The starting design is a 73-residue minibinder that lays its β-sheet against the strands and an adjoining loop of its target, a DRBM domain-containing protein from Caudoviricetes.

Target sequence: MTRNGGTMSELAWRDHETSSVAFIERDHGMVRVTVTGPDRYADCWVAEAELLDEDFRQVKFSGLLNGGSSREAAKNVAAKHALAKVADS

Starting binder sequence: SPKIKLINVEDLSEEQIEKIESRLEELLDEGDADHVIARLNKNKSKFRVMKLLKDGSSRIYDMTLDGDITKLN

A model of the two together, with the target as the first chain:
């Protein structure tokens, strides 16, 4: 039986107590993707992405997106929506 | 090392890379660091280094080709 239907690619998340961070290399810089939570007031996780230049300075920012009720939901929001907002630059 | 990522180092010798990685390992050992990313600049004169801490924050440093490190804000 072949395993064909799983994830074709995933971000390499590094998990911390209240956040997870992943980096995507580019020819000239990188993208930093972060999920943070849960926010005490909004009772949700927050997803965001930053386009960083070669000196690690922020060039573009996705804004803060509602990541939903869990770390894993927020990772999905980050991978699908936050990245798109900085990739159009 | 899985905690160290070097960028734009294709022209450096294996000996130079080992030297830089050794210095970055020392930087990792000095604190609550999780990961270090170091990029050699275009003119190959210095590295810009980002240290990701376990709380998700980061610290930025410059490092010479000899491994001398100064912290940036």
């Amino acid at each position: 039986m072949t395993r064909n239907g799983g994830t074709m690619s995933e971000l390499a998340w590094r998990d911390h107590e209240t956040s997870s961070v992943a980096f995507i290399e580019r020819d000239h810089g990188m993208v930093r993707v972060t999920v943070t939570g849960p926010d005490r007031y909004a009772d949700c996780w927050v997803a965001e992405a930053e386009l960083l230049d070669e000196d690690f300075r922020q060039v573009k920012f996705s804004g803060l997106l509602n990541g939903g009720s869990s770390r894993e939901a927020a990772k999905n929001v980050a991978a699908k929506h936050a990245l798109a907002k900085v990739a159009d630059s | 090392s899985p905690k160290i990522k070097l960028i734009n180092v294709e022209d450096l010798s294996e000996e130079q890379i080992e030297k830089i990685e050794s210095r970055l390992e020392e930087l990792l050992d000095e604190g609550d660091a999780d990961h270090v990313i170091a990029r050699l600049n275009k003119n190959k004169s210095k590295f810009r280094v980002m240290k990701l801490l376990k709380d998700g924050s980061s610290r930025i440093y410059d490092m010479t080709l000899d491994g001398d490190i100064t912290k940036l804000n």

At the centre of the interface, the binder's Ile37, Met50, Leu52 and Ile60 cover a hydrophobic patch formed by the target's Val21, Phe23, Met30 and Phe56. Around it, binder Lys5, Asp34 and Arg39 form salt bridges with target Glu25, Arg14 and Glu54, respectively. All structures and binding effects described here are computed, and none is measured. Each variant is compared with the parent sequence, meaning the best design up to that point.

## Variant 1: Ser58

The first mutation is serine 58 to threonine, in the binder's fourth strand, where the serine only grazes target Arg32. Should the binder carry this mutation, its predicted affinity holds about steady, and the parent sequence stays. The variant cannot be placed reliably on the target, so what the added methyl group touches is unknown.

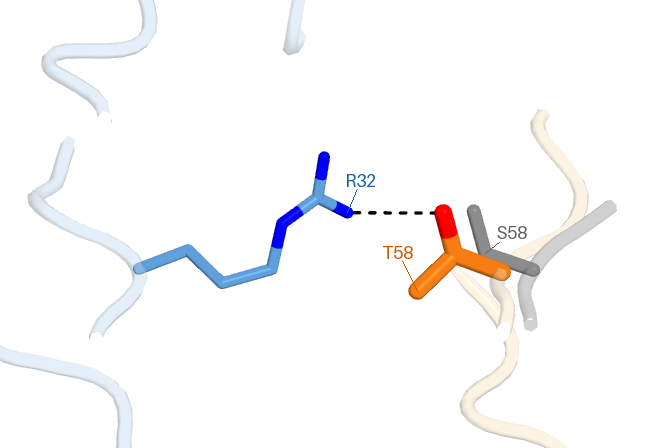
Serine 58 to threonine, with the old side chain in gray, the new one in orange and target Arg32 in blue. The close-ups each come from a single predicted structure, whose polar contacts are dashed; only those that persist from model to model count as bonds in the text.

## Variant 2: Lys54 and Gly56

Lysine 54 to leucine is paired with glycine 56 to glutamine. The loop residue Lys54 hydrogen-bonds through its backbone to target His16, while Gly56 brushes target His16 and Ser19. This variant is predicted to engage the target less strongly than the parent sequence does. Its bound arrangement is uncertain, but replacing a flexible glycine or a polar loop residue may disturb the turn.

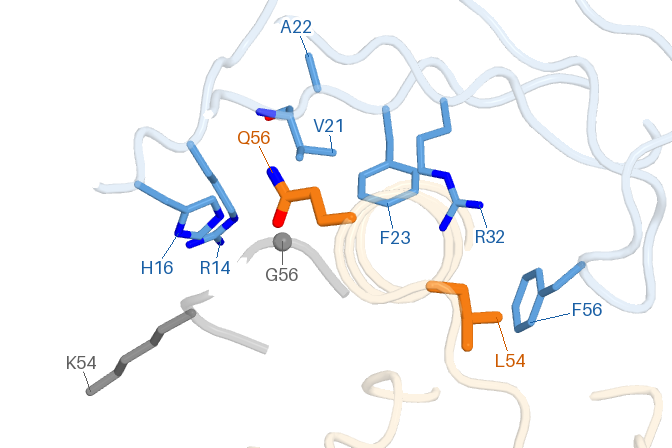
Lysine 54 to leucine and glycine 56 to glutamine, laid onto the parent's pose, with target residues including His16, Val21 and Phe23.

## Variant 3: Lys5 and His35

Lysine 5 to arginine alters the first-strand partner of target Glu25, and histidine 35 to alanine removes a second-strand ring that lies against target Arg14 and hydrogen-bonds to it. The binder bearing both is expected to stick about as well as the parent sequence, which is retained. Arg5 keeps the salt bridge, and Ala35 still touches Arg14 without the hydrogen bond. That bond may be worth little, unless the arginine offsets its loss.

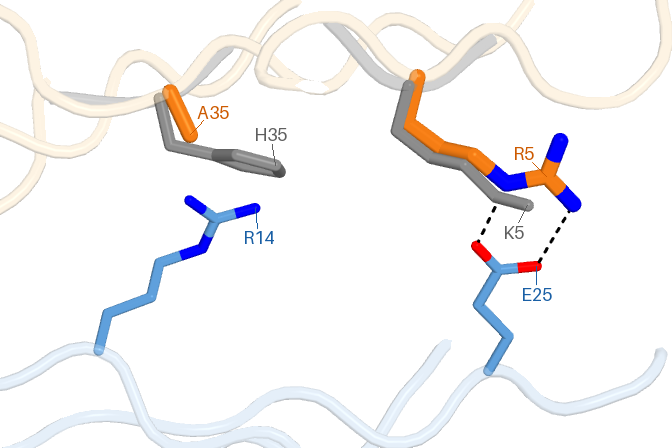
Histidine 35 to alanine and lysine 5 to arginine, with target Arg14 and Glu25.

## Variant 4: Arg39 and Gly56

Arginine 39 to proline comes with glycine 56 to alanine. Arg39, in the second strand, rests on target Glu54 in a salt bridge, and Gly56 skims target His16 and Ser19. This binder underperforms the parent sequence in predicted binding. No dependable pose emerges, but proline is a plausible cause, as it lacks both the positive charge and the backbone NH used in strand pairing.

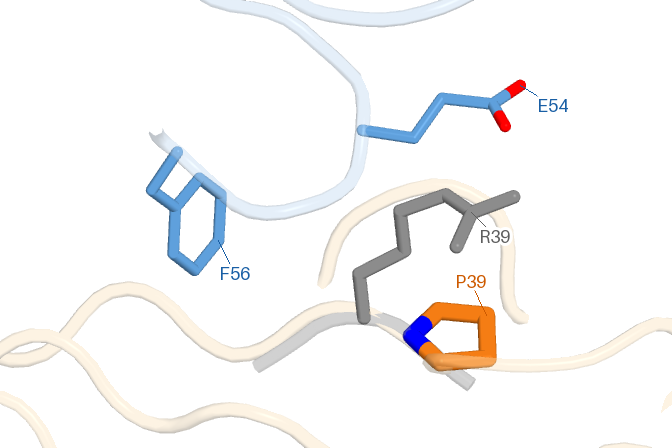
Arginine 39 to proline, laid onto the parent's pose, with target Glu54 and Phe56.

## Variant 5: Arg48 and Val49

The third strand receives arginine 48 to lysine and valine 49 to methionine. Arg48 lies against target Asp55 and Phe56, hydrogen-bonds to the Asp55 backbone and sits near the like-charged target Arg57; Val49 scarcely reaches Phe56. Put simply, the modelled binder sticks much as before, and neither mutation is kept. Lys48 retains the packing, while Met49 remains marginal. Losing the hydrogen bond may be balanced by less repulsion from Arg57.

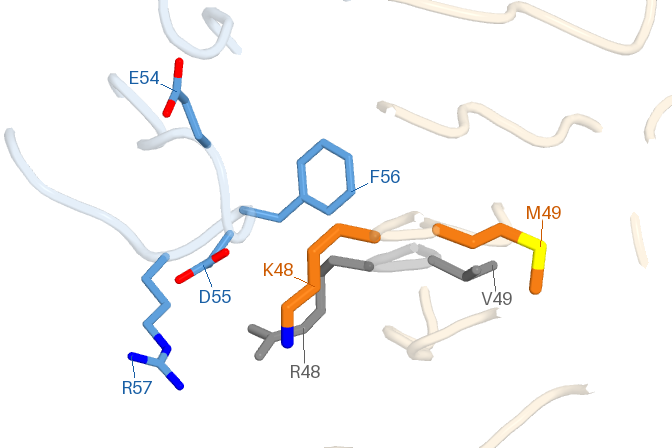
Arginine 48 to lysine and valine 49 to methionine, with target Glu54, Asp55, Phe56 and Arg57.

## Variant 6: Glu21 and Ile60

Two mutations are made: glutamate 21 to arginine, at a helix position without lasting target contact, and isoleucine 60 to arginine, where the fourth strand meets target Phe56. The predicted outcome for binding is little change, so the parent sequence stands. The new contacts are unresolved, though the result suggests that Ile60 is not essential.

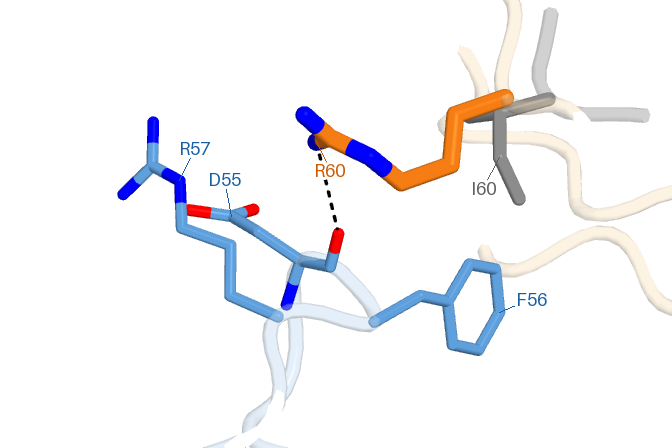
Isoleucine 60 to arginine, with target Asp55, Phe56 and Arg57.

## Variant 7: Ser58

Serine 58 to tyrosine puts an aromatic ring where the serine lightly touches target Arg32. With this mutation, computed affinity stays about level, and the serine is retained. The variant has no well-defined pose, so there is no evidence that the ring stacks on the arginine.

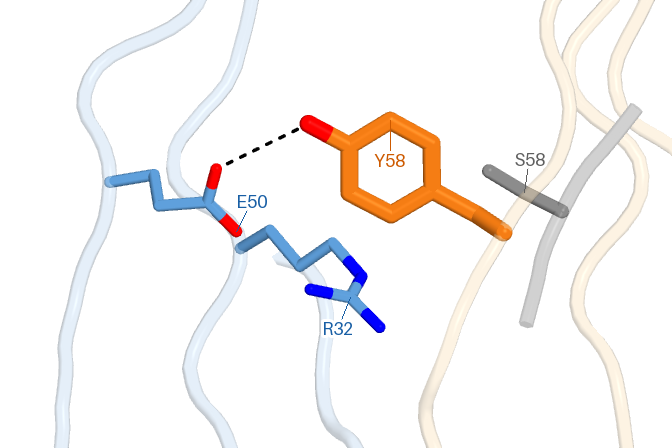
Serine 58 to tyrosine, with target Arg32 and Glu50.

## Variant 8: Lys5 and Arg39

Lysine 5 to histidine and arginine 39 to tyrosine replace the salt-bridge partners of target Glu25 and Glu54. The variant is modelled as engaging the target less strongly than the parent sequence. Its placement is unclear, but removing two positive charges opposite acidic residues probably weakens electrostatic attraction. The share due to each mutation is unknown.

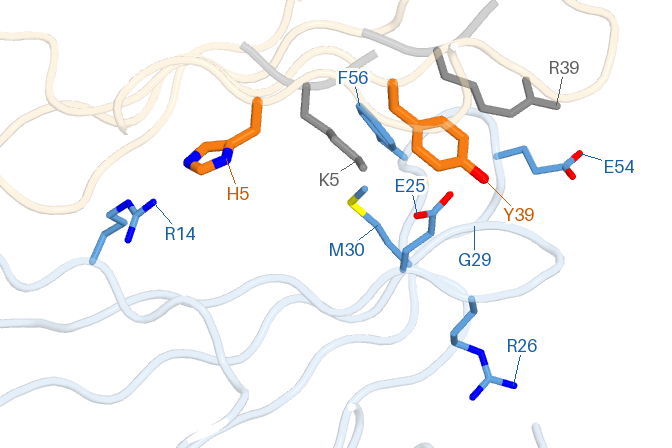
Arginine 39 to tyrosine and lysine 5 to histidine, with target residues including Glu25, Met30, Glu54 and Phe56.

## Variant 9: Asp34 and Ser58

Aspartate 34 to valine accompanies serine 58 to tyrosine. Asp34, in the second strand, pairs with target Arg14 and leans on target His16, while Ser58 grazes target Arg32. The binder bearing both is predicted to stick worse than the parent sequence, and it lacks a reliable pose. Since Tyr58 alone is roughly neutral, the likelier cause is Val34, which cannot complement the charge of Arg14.

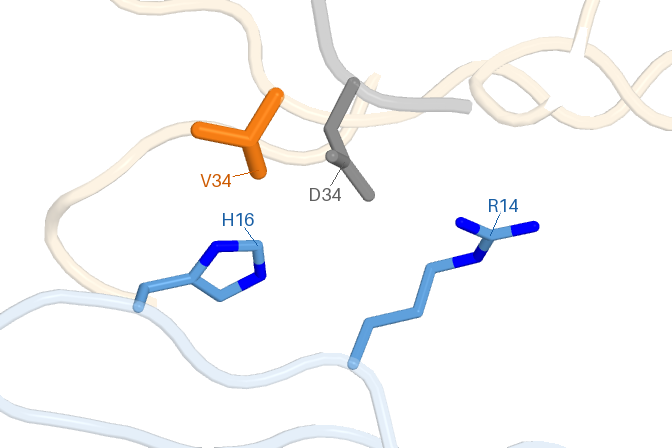
Aspartate 34 to valine, with target Arg14 and His16.

## Variant 10: Pro2 and Ile7

Proline 2 to aspartate changes the N-terminal loop and isoleucine 7 to glutamate the first strand, where the old residues just reach target Arg14 and Met30, respectively. This binder falls short of the parent sequence in computed binding. Its contacts cannot be assigned, although Glu7 may be poorly suited to the neighbourhood of the target's nonpolar Met30 and acidic Glu25.

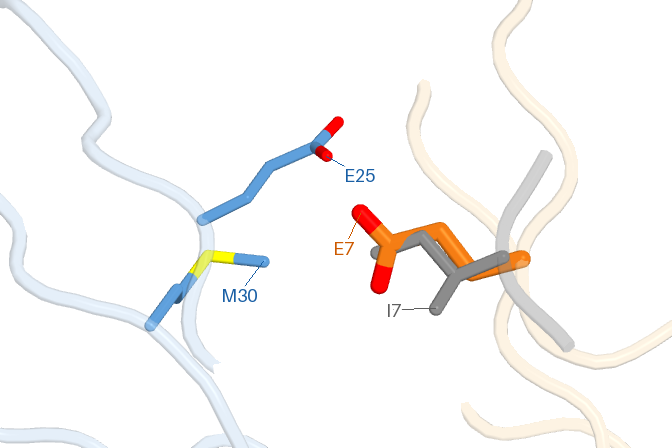
Isoleucine 7 to glutamate, with target Glu25 and Met30.

## Variant 11: His35

Histidine 35 to tyrosine enlarges the ring that contacts and hydrogen-bonds to target Arg14. In short, the mutation is predicted to make the binder stick more tightly, and this variant becomes the parent sequence. Tyr35 gives up the hydrogen bond but lies against both Arg14 and target Phe23. The longer aromatic side chain probably helps by extending coverage of the hydrophobic patch, which neither histidine nor alanine reaches.

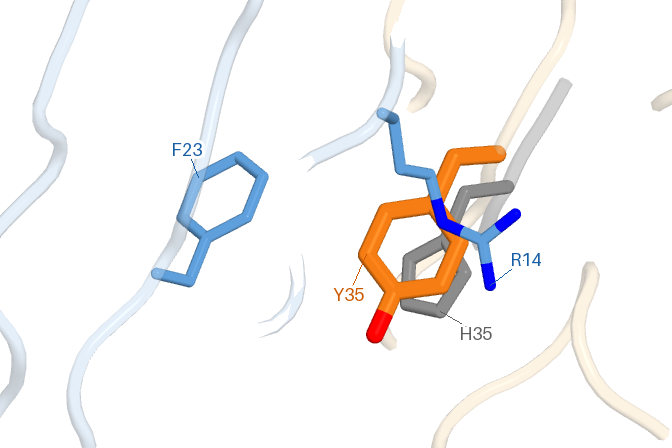
Histidine 35 to tyrosine, with target Arg14 and Phe23.

## Variant 12: Ser1 and Ser58

The next mutations are serine 1 to proline and serine 58 to threonine. Ser1 has no persistent target contact, whereas Ser58 in this parent hydrogen-bonds to target Arg32. The computed outcome is improved binding, and both are carried forward. Pro1 brushes target Arg14, and Thr58 keeps the hydrogen bond. Threonine favors strands but is neutral in the starting design, so the gain may reflect either the proline or threonine's new context.

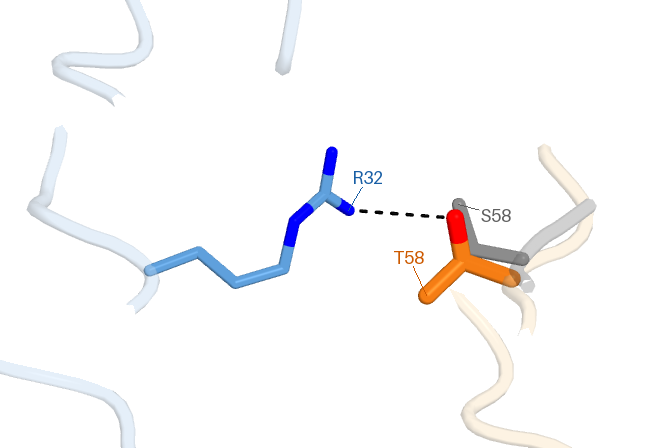
Serine 58 to threonine, with target Arg32.

## Variant 13: Pro2 and Lys44

Proline 2 to glutamate joins lysine 44 to glycine. The Pro2 backbone now hydrogen-bonds to target Arg14, and Lys44 occupies a loop without stable target contact. Should the binder carry both, its expected affinity rises, and the pair enters the parent sequence. Glu2 keeps the backbone bond, and Gly44 makes no lasting contact. Elsewhere, binder Asp34 recovers a lapsed salt bridge to Arg14, and binder Lys54 gains packing and a backbone hydrogen bond with target His16. The benefit may therefore come from better seating of this edge.

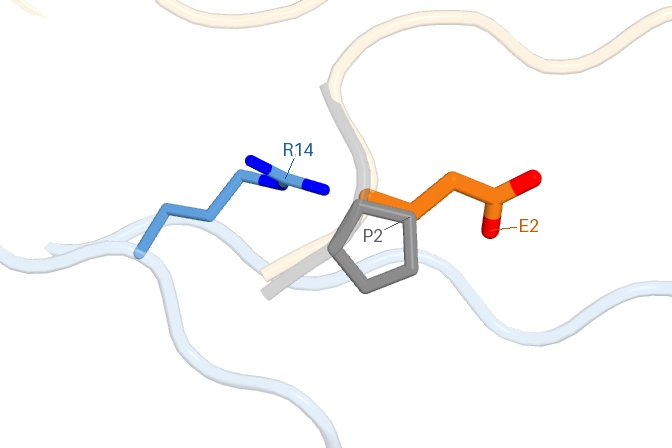
Proline 2 to glutamate, with target Arg14.

## Variant 14: Pro1

Proline 1 to tryptophan replaces a residue in glancing contact with target Arg14. This variant is predicted to engage the target far less strongly than the parent sequence. Trp1 presses against Arg14, but binder Asp34 loses its salt bridge to that residue and binder Lys54 its packing on target His16. The bulky indole appears to displace interactions worth more than the one it adds.

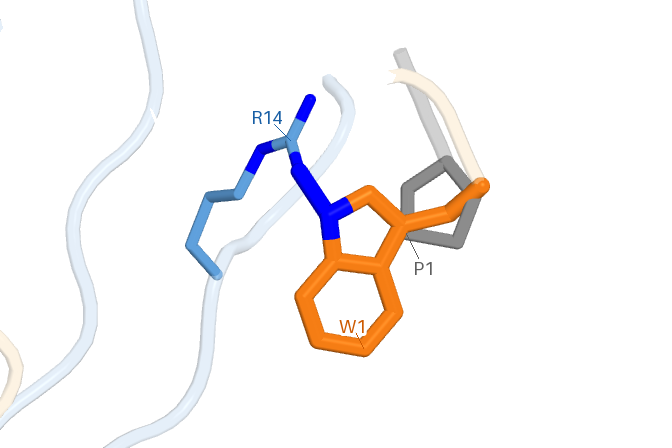
Proline 1 to tryptophan, with target Arg14.

## Variant 15: Asp55

Aspartate 55 to tyrosine changes a binder loop residue that skims target Ser19. The binder bearing it is expected to stick worse than the parent sequence. Tyr55 makes no more of that contact, and the salt bridge from binder Asp34 to target Arg14 disappears, an indirect loss that may account for the decline.

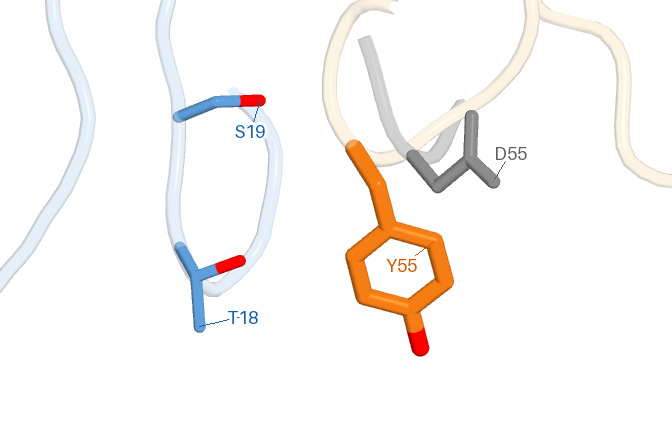
Aspartate 55 to tyrosine, with target Thr18 and Ser19.

## Variant 16: Gly31 and Asp62

Glycine 31 to aspartate, in a loop, and aspartate 62 to serine, in the fourth strand, affect residues without sustained target contact. This binder outperforms the parent sequence in predicted binding and takes its place. Neither new residue engages the target steadily, although binder Thr58 now rests against target Arg32. The contacts do little to explain this gain.

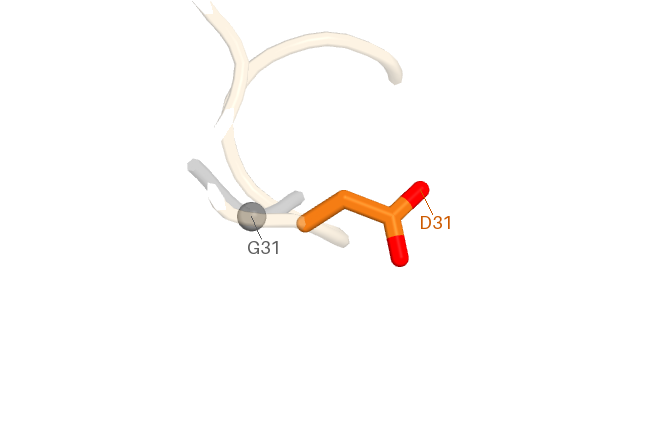
Glycine 31 to aspartate, with no target residue close enough to be drawn.

## Variant 17: Arg39 and Thr58

Arginine 39 to asparagine is combined with threonine 58 to tryptophan. Arg39 pairs with target Glu54, while Thr58 touches and hydrogen-bonds to target Arg32. Put simply, the binder is predicted to stick far less tightly. No trustworthy pose is available, but asparagine cannot form the salt bridge, and tryptophan lacks threonine's hydroxyl. Either loss could contribute, though every variant that replaces Arg39 has declined.

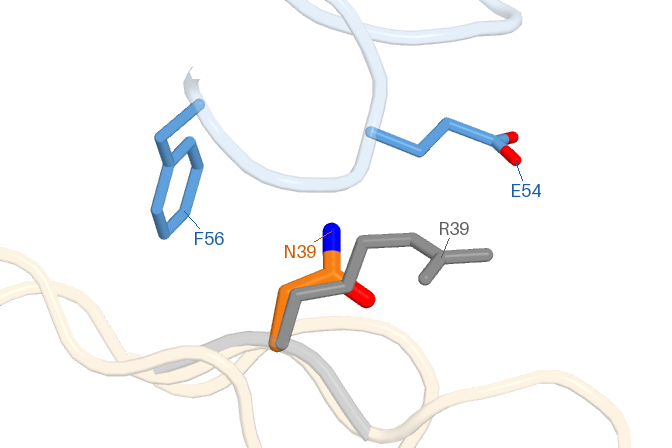
Arginine 39 to asparagine, laid onto the parent's pose, with target Glu54 and Phe56.

## Variant 18: Tyr35 and Ile37

The second strand receives tyrosine 35 to threonine and isoleucine 37 to leucine. Tyr35 covers target Arg14 and Phe23, and Ile37 contacts target Phe23, Met30 and Phe56. The modelled outcome is a steep decline in binding. Thr35 touches and hydrogen-bonds to Arg14 but misses Phe23, Leu37 misses Phe56, and binder Thr58 loses its packing against target Arg32. Thinner coverage of the two phenylalanines is the likely cause.

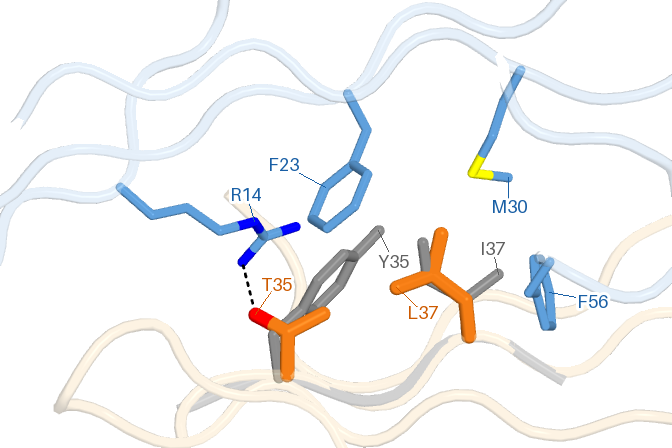
Isoleucine 37 to leucine and tyrosine 35 to threonine, with target Arg14, Phe23, Met30 and Phe56.

## Variant 19: Lys3 and Leu53

Lysine 3 to glycine alters a loop residue without steady target contact, and leucine 53 to serine a third-strand residue that grazes target His16. With both in place, predicted affinity falls, and the parent sequence is kept. Contacts at these positions are unchanged, and binder Ile60 gains one with target Phe56. However, binder Glu2 loses its backbone bond to target Arg14, and binder Leu52 and Lys54 lose packing on target Phe23 and His16, respectively. A looser backbone may be responsible.

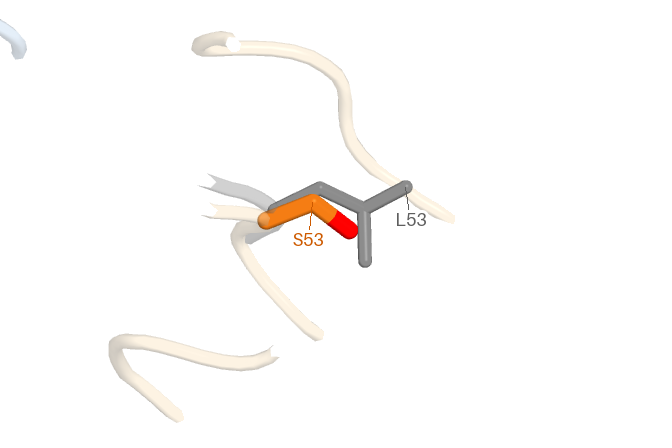
Leucine 53 to serine, with no target residue close enough to be drawn.

## The resulting design

The best design is variant 16, whose predicted binding is far better than that of the starting design. It carries serine 1 to proline, proline 2 to glutamate, glycine 31 to aspartate, histidine 35 to tyrosine, lysine 44 to glycine, serine 58 to threonine and aspartate 62 to serine, and its interface is modelled with confidence.

Final binder sequence: PEKIKLINVEDLSEEQIEKIESRLEELLDEDDADYVIARLNKNGSKFRVMKLLKDGSTRIYSMTLDGDITKLN

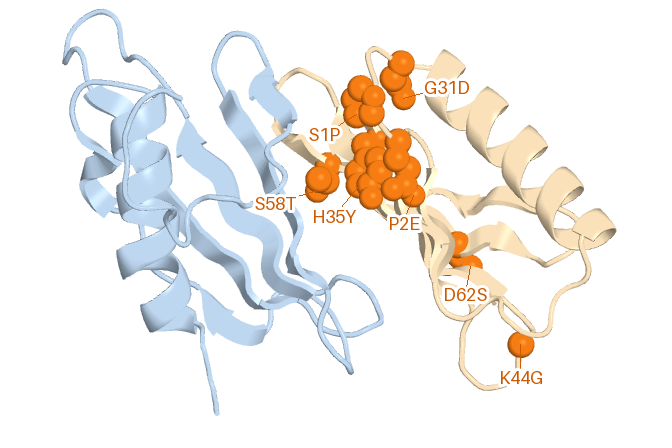
The whole final complex, with the target in pale blue, the binder in pale orange and side chains that differ from the start as orange spheres.

The predictions favor a sheet that covers the target's Phe23 and Phe56 with hydrophobic side chains. Binder Ile37 and Met50 each touch both rings, and Leu52 spans target His16, Val21 and Phe23. Binder position 35 is best served by an aromatic residue long enough to reach both target Arg14 and Phe23; tyrosine there is the only improvement traced to a single mutation.

Around this core, the predictions favor complementary polar groups: positive residues at binder positions 5 and 39 for target Glu25 and Glu54, an acidic residue at 34 for target Arg14, and a small hydroxyl-bearing residue at 58 for target Arg32. Lysine and arginine both appear acceptable at position 5, and also at 48, beside target Asp55 and Phe56.

The same predictions argue against removing those charges, reducing contact with the phenylalanines, or placing bulky aromatics at binder positions 1 and 55, where they cost Asp34 its salt bridge. More tentatively, because the evidence comes from paired mutations, they disfavor an acidic residue at binder position 7 and the replacement of Leu53, Lys54 or Gly56 around the binder's turn.